User: What surface does this minibinder cover on its target, a bacterial universal stress protein?

Target: MSCEYENILVALDGSKGGEVALKEAIEVAKRNDAHLDVLRVMDLNSLEYGGAGIALDGEQIYEIEHDSEEYLLELRRKAIQEAGLKPEQIRVHLRFGNPKLVIVEDFQPEYENDLIIVGSTGKNFLQRLVVGSVAAYVIRSARCDVLVARTKEEDVKE

Starting binder: MSVKEKIKEVRRLVDEMTVENADEGLKEIHYLVMQILFEIDKGNYPYYAAMIYDLRFNEMYDLVPESFEGFFKKYEN

Predicted structure:
């Protein structure tokens, strides 16, 4: 009957699974009257341009950051205006680094999230309905509850 | 654009800044500075980005009800 969770974290990776996780996180935040942190971690190593961050230049970082800012701010606006979260319930964040370490070692302890929501699929080359490596690491290593939001093919909505 | 050219562009934007274009000019300067930081101090870039983007995103909603000092103290301690 009382709220189960107070500080929810959802990590986005730009995939469809991340979008499903976000929708679930908004609903959980509403039901619990909880704060929601929406985290986008840019994995410079996954770009693999001769050591990821070394191969990127400032113009590529600008484009990533500019696009991420537009996406995150629009996401926050929709969560408030369309989904009904209060403005003080939701914050959006952009981080750089190894996503699994940023989520588990840096962000969650600092923001004291008591629930992490992850998607069931990542942006891997197979695009399968599986738990990606970041989600798997979070499930194994997080010091709080983890909810896996599963992508269902029959739930594609137009 | 090289780091040196980005620095020149920052100086131009500062020199040309007016009350009418300050919001856009400061945004352009912000992104140039972030690009420079990435290129010359890549190892510390995650620290710069974490603090700066939390501040920017909250300022853009803001109307921020809470003190920015709370955010800065987290990163200073």
């Amino acid at each position: 009957m009382s709220c189960e969770y107070e500080n929810i974290l959802v990590a986005l990776d730009g995939s469809k699974g991340g979008e499903v996780a976000l929708k679930e996180a908004i609903e959980v935040a509403k039901r619990n009257d909880a704060h929601l942190d929406v985290l986008r971690v840019m994995d410079l190593n996954s770009l693999e341009y001769g050591g990821a961050g070394i191969a990127l230049d400032g113009e590529q970082i600008y484009e990533i950051e500019h696009d991420s800012e537009e996406y995150l701010l629009e996401l926050r606006r929709k969560a408030i205006q369309e989904a009904g979260l209060k403005p003080e319930q939701i914050r959006v964040h952009l981080r750089f680094g190894n996503p699994k370490l940023v989520i588990v070692e840096d962000f969650q302890p600092e923001y004291e999230n008591d629930l992490i929501i992850v998607g069931s699929t990542g942006k891997n080359f197979l695009q399968r309905l599986v738990v990606g490596s970041v989600a798997a690491y979070v499930i194994r290593s997080a010091r709080c509850d983890v909810l896996v939001a599963r992508t269902k093919e029959e739930d594609v909505k137009e | 654009m090289s780091v040196k050219e980005k620095i020149k562009e920052v100086r131009r934007l500062v020199d040309e800044m007016t009350v009418e274009n300050a919001d856009e000019g400061l945004k352009e300067i912000h992104y140039l500075v972030m690009q420079i930081l990435f290129e010359i101090d890549k190892g510390n870039y995650p620290y710069y980005a974490a603090m700066i983007y939390d501040l920017r995103f909250n300022e853009m909603y803001d109307l921020v009800p809470e003190s920015f000092e709370g955010f800065f103290k987290k990163y200073e301690n």

Model: It covers a target helix bearing Ile61, Tyr62, Glu65 and Glu69, the loop before it, and a strand running from Arg91 to Phe96, mainly using its own second and third helices. All structures and outcomes here come from comparing computed models, with nothing measured.

User: What happens with asparagine in place of the binder's Asp54 and isoleucine in place of Lys74?

Model: This candidate is predicted to bind far worse, with no reliable placement on the target. Asp54 forms a salt bridge with the target's Arg95 and hydrogen bonds with His93 and Tyr111, while Lys74 makes no lasting contact. Losing the charge is a plausible cause, though the swaps are not separated.

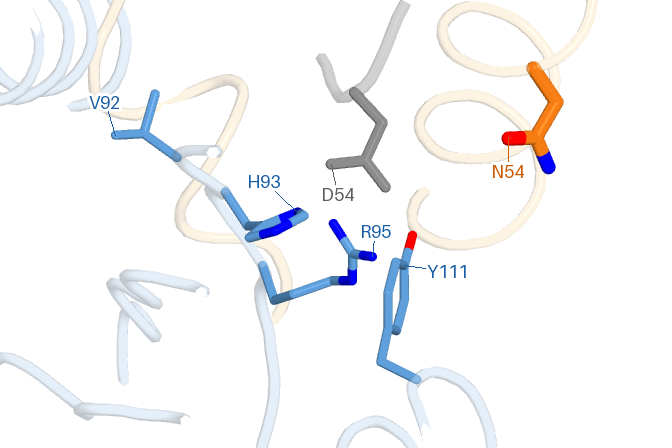
Asparagine in place of Asp54, overlaid on the earlier pose near His93, Arg95 and Tyr111, with the old side chain gray, the new one orange and target residues blue. In every panel, a dashed line is a polar contact in that particular model; the discussion ignores those that don't recur across predictions.

User: And arginine in place of Lys6, with serine in place of Phe57?

Model: The calculation disfavors the pair. Arginine could in principle keep Lys6's salt bridge to the target's Glu59, but serine is too small to fill Phe57's berth against the target's Leu72, Leu73, Val92 and Leu94. The binder's position becomes uncertain, so this is inference.

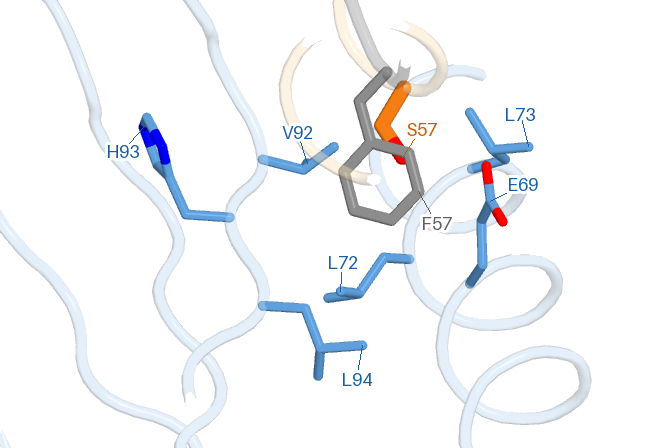
Serine in place of Phe57, near the target's Leu72, Leu73, Val92 and Leu94.

User: What about glutamine in place of Glu39, with asparagine in place of Asp54?

Model: Together they are predicted to be strongly deleterious, leaving no trustworthy arrangement. Glu39 hydrogen bonds to the backbone of the target's Gly58 but lies near the like-charged Glu59, so a neutral amide looks harmless. Suspicion falls on the asparagine, shared with the first candidate.

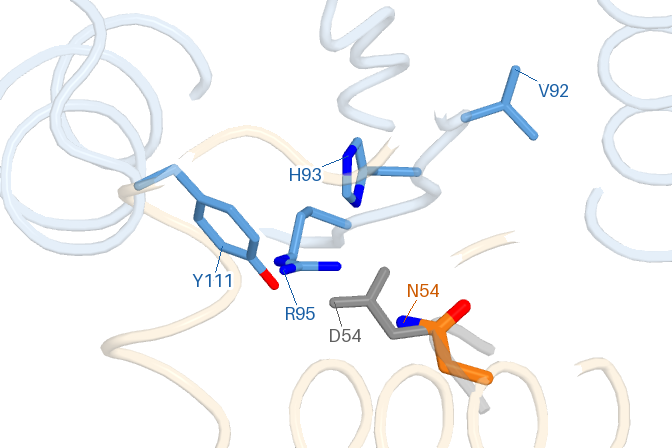
Asparagine in place of Asp54, overlaid on the earlier pose beside the target's His93, Arg95 and Tyr111.

User: Proline in place of Lys42 and glutamine in place of Arg56?

Model: Predicted binding is worse, and the docking is unresolved. Lys42 hydrogen bonds to the backbone of the target's Ile54, and Arg56 pairs with the target's Glu69. Proline has no donor and may distort the third helix, while glutamine cannot form a salt bridge.

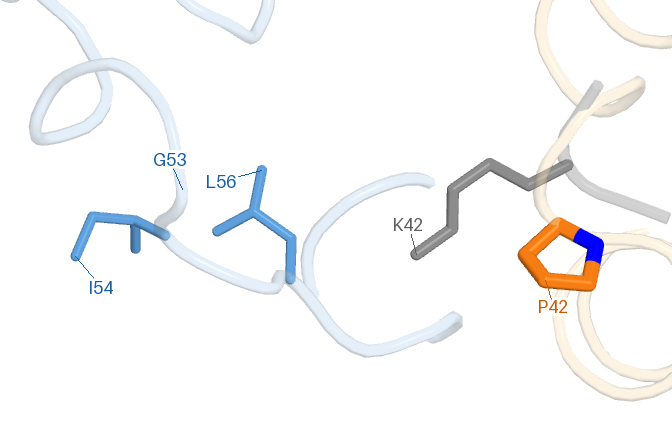
Proline in place of Lys42, near the target's Gly53, Ile54 and Leu56.

User: How about isoleucine in place of Ala49 and glutamate in place of Phe71?

Model: This candidate is disfavored too, and its fit cannot be determined. Ala49 rests against the target's Phe96, where a branched side chain may be crowded. Phe71 has no regular target contact, but a charge there could unsettle the binder's fold.

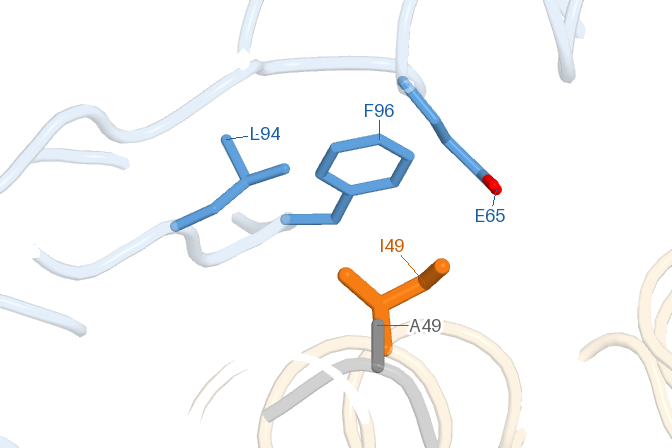
Isoleucine in place of Ala49, near the target's Glu65, Leu94 and Phe96.

User: Alanine in place of the binder's Tyr61, and tryptophan in place of Phe71?

Model: The binder is predicted to bind worse and finds no dependable position. Both original residues sit in its fourth helix without consistently touching the target, so the contacts do not explain this.

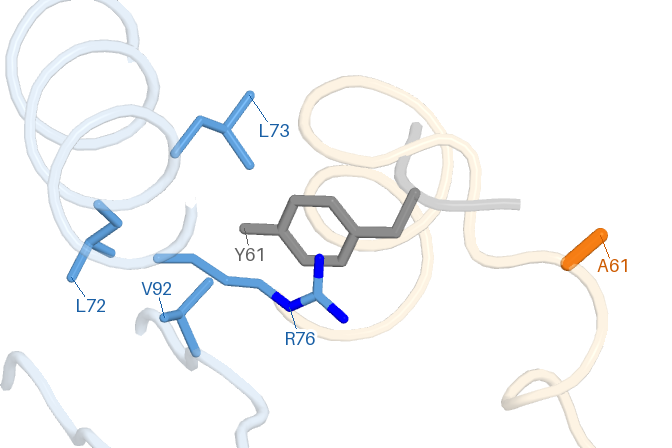
Alanine in place of Tyr61, overlaid on the earlier pose near the target's Leu72, Leu73, Arg76 and Val92.

User: What does glutamine in place of Tyr53 do, with leucine in place of Met60?

Model: The calculation strongly favors this candidate, which becomes the baseline. Tyr53 lies against the target's Glu65 and Leu94, hydrogen bonding to the former; glutamine keeps only Leu94. Leu60, in a binder loop, grazes the target's Arg91, where methionine has no lasting contact.

The binder also shifts. Its His30 now meets the target's Tyr62 and hydrogen bonds to Glu65, while its Tyr31 trades a hydrogen bond with the target's Glu69 for one with Glu59. Removing the bulky ring may allow this reseating, but neither swap can be credited alone.

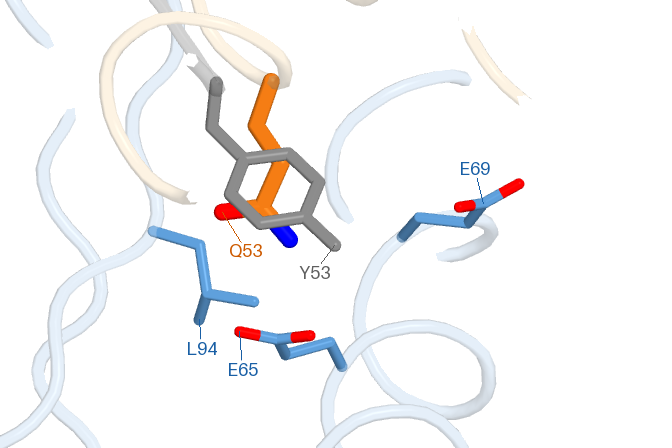
Glutamine in place of Tyr53, near the target's Glu65, Glu69 and Leu94.

User: From there, alanine in place of His30 and tyrosine in place of Phe38?

Model: Much worse binding is predicted, with no clear docking. Alanine cannot supply His30's new hydrogen bond. Phe38 sits against the target's Asp57, Gly58 and Ile61, where an added hydroxyl may lack room.

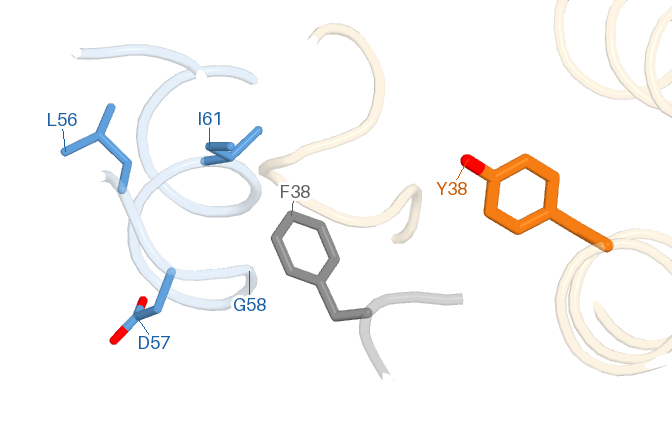
Tyrosine in place of Phe38, overlaid on the earlier pose near the target's Leu56, Asp57, Gly58 and Ile61.

User: Glutamate in place of Phe57, with aspartate in place of Asn58?

Model: These swaps are predicted to be highly deleterious, and the complex is poorly defined. Glutamate would put a charge into Phe57's largely hydrophobic site, beside the target's acidic Glu69. Asn58 hydrogen bonds to the target's Arg76 and the backbone of Val92; aspartate might suit the arginine but cannot donate to a backbone carbonyl.

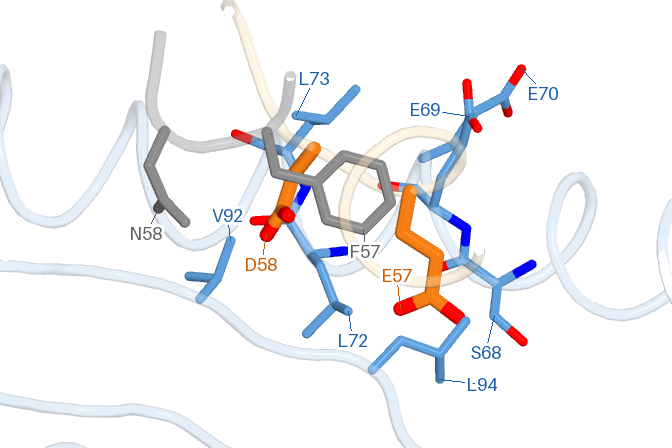
Glutamate in place of Phe57 and aspartate in place of Asn58, overlaid on the earlier pose near the target's Glu69, Leu72, Leu73 and Val92.

User: And asparagine in place of Tyr45, with lysine in place of Arg56?

Model: The pair is heavily disfavored, yielding no credible placement. Tyr45 leans on the target's Glu65 and hydrogen bonds to it, a reach asparagine probably lacks. Lysine keeps the charge that pairs with the target's Glu69, though not arginine's geometry.

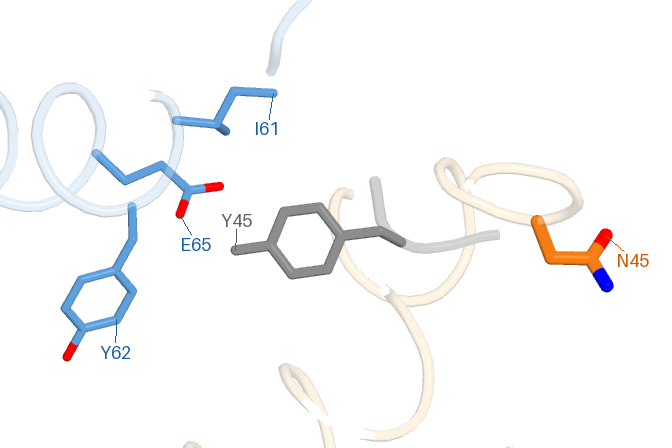
Asparagine in place of Tyr45, overlaid on the earlier pose near the target's Ile61, Tyr62 and Glu65.

User: Histidine in place of Met34 and tyrosine in place of Asp54?

Model: This candidate is predicted to bind much worse, without a settled orientation. Met34 lies along the target's Gly58 and Glu59, which a rigid ring may follow less well. Tyrosine brings bulk to Asp54's polar site and forfeits the salt bridge with the target's Arg95.

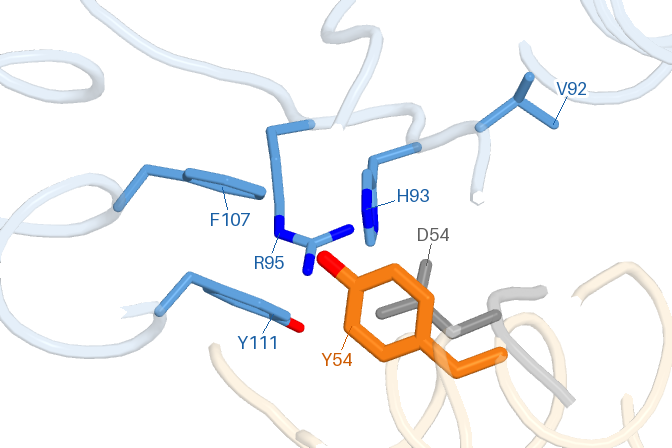
Tyrosine in place of Asp54, overlaid on the earlier pose near the target's His93, Arg95, Phe107 and Tyr111.

User: What about serine in place of Ala50 and tryptophan in place of Phe57?

Model: Their predicted effect is strongly deleterious. Serine only brushes the target's Arg95, against which alanine nestles. Tryptophan keeps the target's Glu69, Leu72 and Val92 but loses Leu73. The binder shifts and His30 loses its contacts, so the larger ring may be levering it out of position.

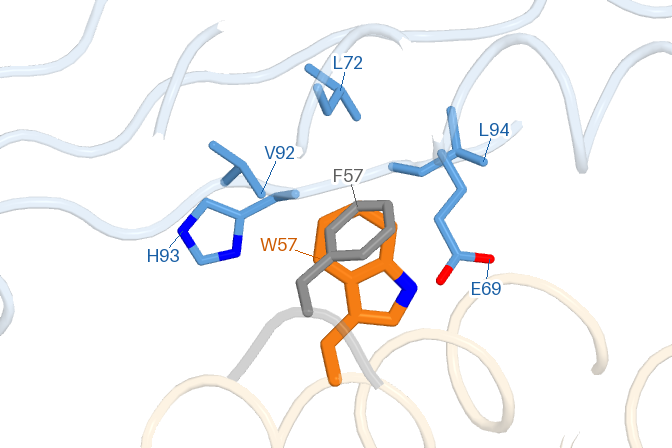
Tryptophan in place of Phe57, with the old binder overlaid on the new pose, near the target's Glu69, Leu72 and Val92.

User: Arginine in place of His30, with tryptophan in place of Phe38?

Model: The calculation strongly disfavors them and leaves the binder's location in doubt. Arginine could in principle pair with the target's Glu65, as His30 does by hydrogen bonding, but tryptophan may overfill Phe38's spot by the target's Gly58 and Ile61. Either could be responsible.

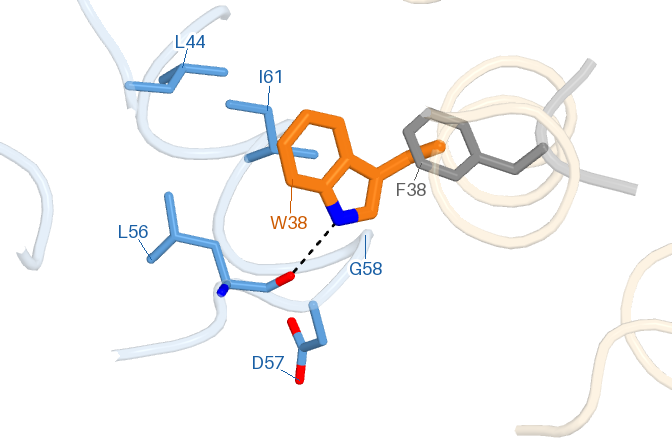
Tryptophan in place of Phe38, near the target's Leu44, Leu56, Asp57, Gly58 and Ile61.

User: Serine in place of Gln35 and leucine in place of Ala49?

Model: Binding is predicted to be far worse. Serine loses Gln35's faint contact with the target's Glu59. Ala49 only skims the target's Glu65, whereas leucine reaches Ile61 and Phe96, yet His30's hydrogen bond disappears, as does Tyr31's contact with the target's Tyr62. The added bulk may gain local packing at the second helix's expense.

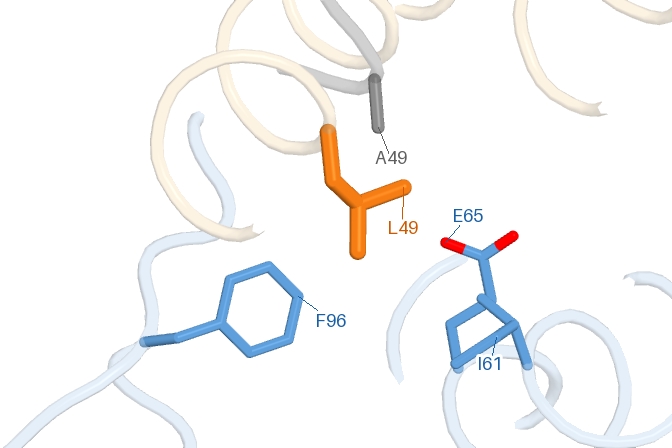
Leucine in place of Ala49, near the target's Ile61, Glu65 and Phe96.

User: How do arginine in place of Met34 and phenylalanine in place of Pro46 fare?

Model: They are predicted to be beneficial, and this candidate becomes the baseline. Arginine keeps methionine's contact with the target's Gly58, gives up Glu59, and adds Tyr62 and a salt bridge to Glu65. Pro46 has no stable contact in the previous baseline, but phenylalanine reaches the target's hydrophobic Leu44, Ile61 and Phe96.

The binder's Lys42 also gains a hydrogen bond to the backbone of the target's Leu56, although Tyr31 lets go of the target's Glu59. Both swaps suit their surroundings chemically, and their shares are unknown.

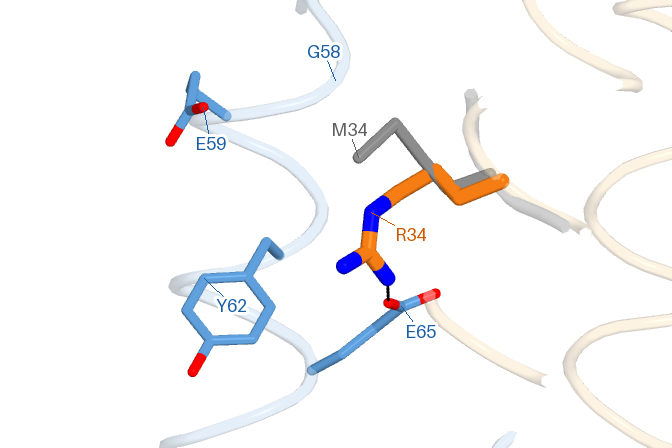
Arginine in place of Met34, near the target's Gly58, Glu59, Tyr62 and Glu65.

User: Serine in place of Asp54, with isoleucine in place of Leu60?

Model: This candidate is predicted to bind far worse. Serine loses aspartate's bonds to the target's His93, Arg95 and Tyr111, merely brushing the last. Isoleucine loses Leu60's packing against the target's Arg91. Serine seems too short and lacks the charge, though the branching at position 60 may matter too.

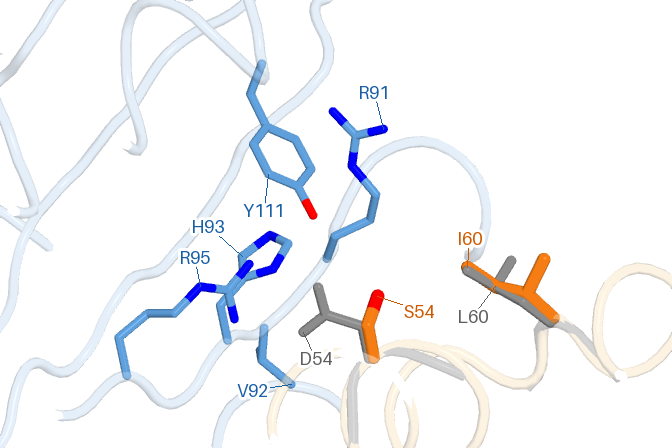
Serine in place of Asp54 and isoleucine in place of Leu60, near the target's Arg91, His93, Arg95 and Tyr111.

User: Asparagine in place of Tyr45, and tyrosine in place of Phe46?

Model: The combination is strongly disfavored. Asparagine loses Tyr45's hold on the target's Ile61 and Glu65. Tyrosine at 46 keeps the target's Phe96 but not Leu44 or Ile61, perhaps because its hydroxyl suits that greasy patch poorly. The binder's His30 and Arg34 lose contacts as well.

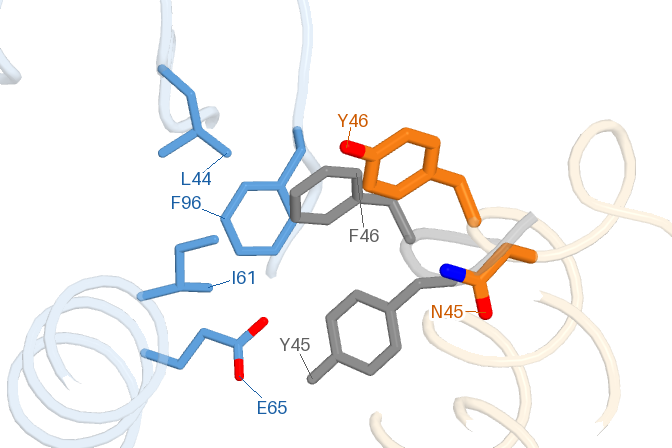
Tyrosine in place of Phe46 and asparagine in place of Tyr45, near the target's Leu44, Ile61, Glu65 and Phe96.

User: Which design comes out best overall?

Model: The one carrying Arg34, Phe46, Gln53 and Leu60. It is predicted to bind far better than the start, with a confidently modelled interface.

Final binder: MSVKEKIKEVRRLVDEMTVENADEGLKEIHYLVRQILFEIDKGNYFYYAAMIQDLRFNELYDLVPESFEGFFKKYEN

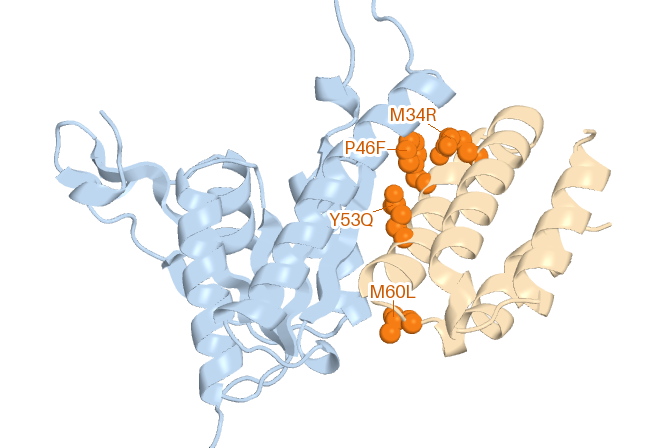
The final complex, with the target pale blue, the binder pale orange and side chains that differ from the start as orange spheres.

User: So what does this target want from a binder?

Model: The predictions favor phenylalanines at binder positions 38, 46 and 57, covering the target's Ile61, Phe96, Leu73 and Val92. They favor donors and positive charges facing the acidic helix: His30, Arg34 and Tyr45 for the target's Glu65, and Arg56 for its Glu69. Along the strand, they favor the binder's Asp54 against the target's His93 and Arg95, supported by Gln53, Asn58 and Leu60.

Candidates fare worse in the calculation when they replace Asp54, shorten Tyr45, enlarge Ala49 or Ala50, or make those phenylalanines bigger or more polar. Because every swap comes paired with another, these preferences for single positions remain inferences.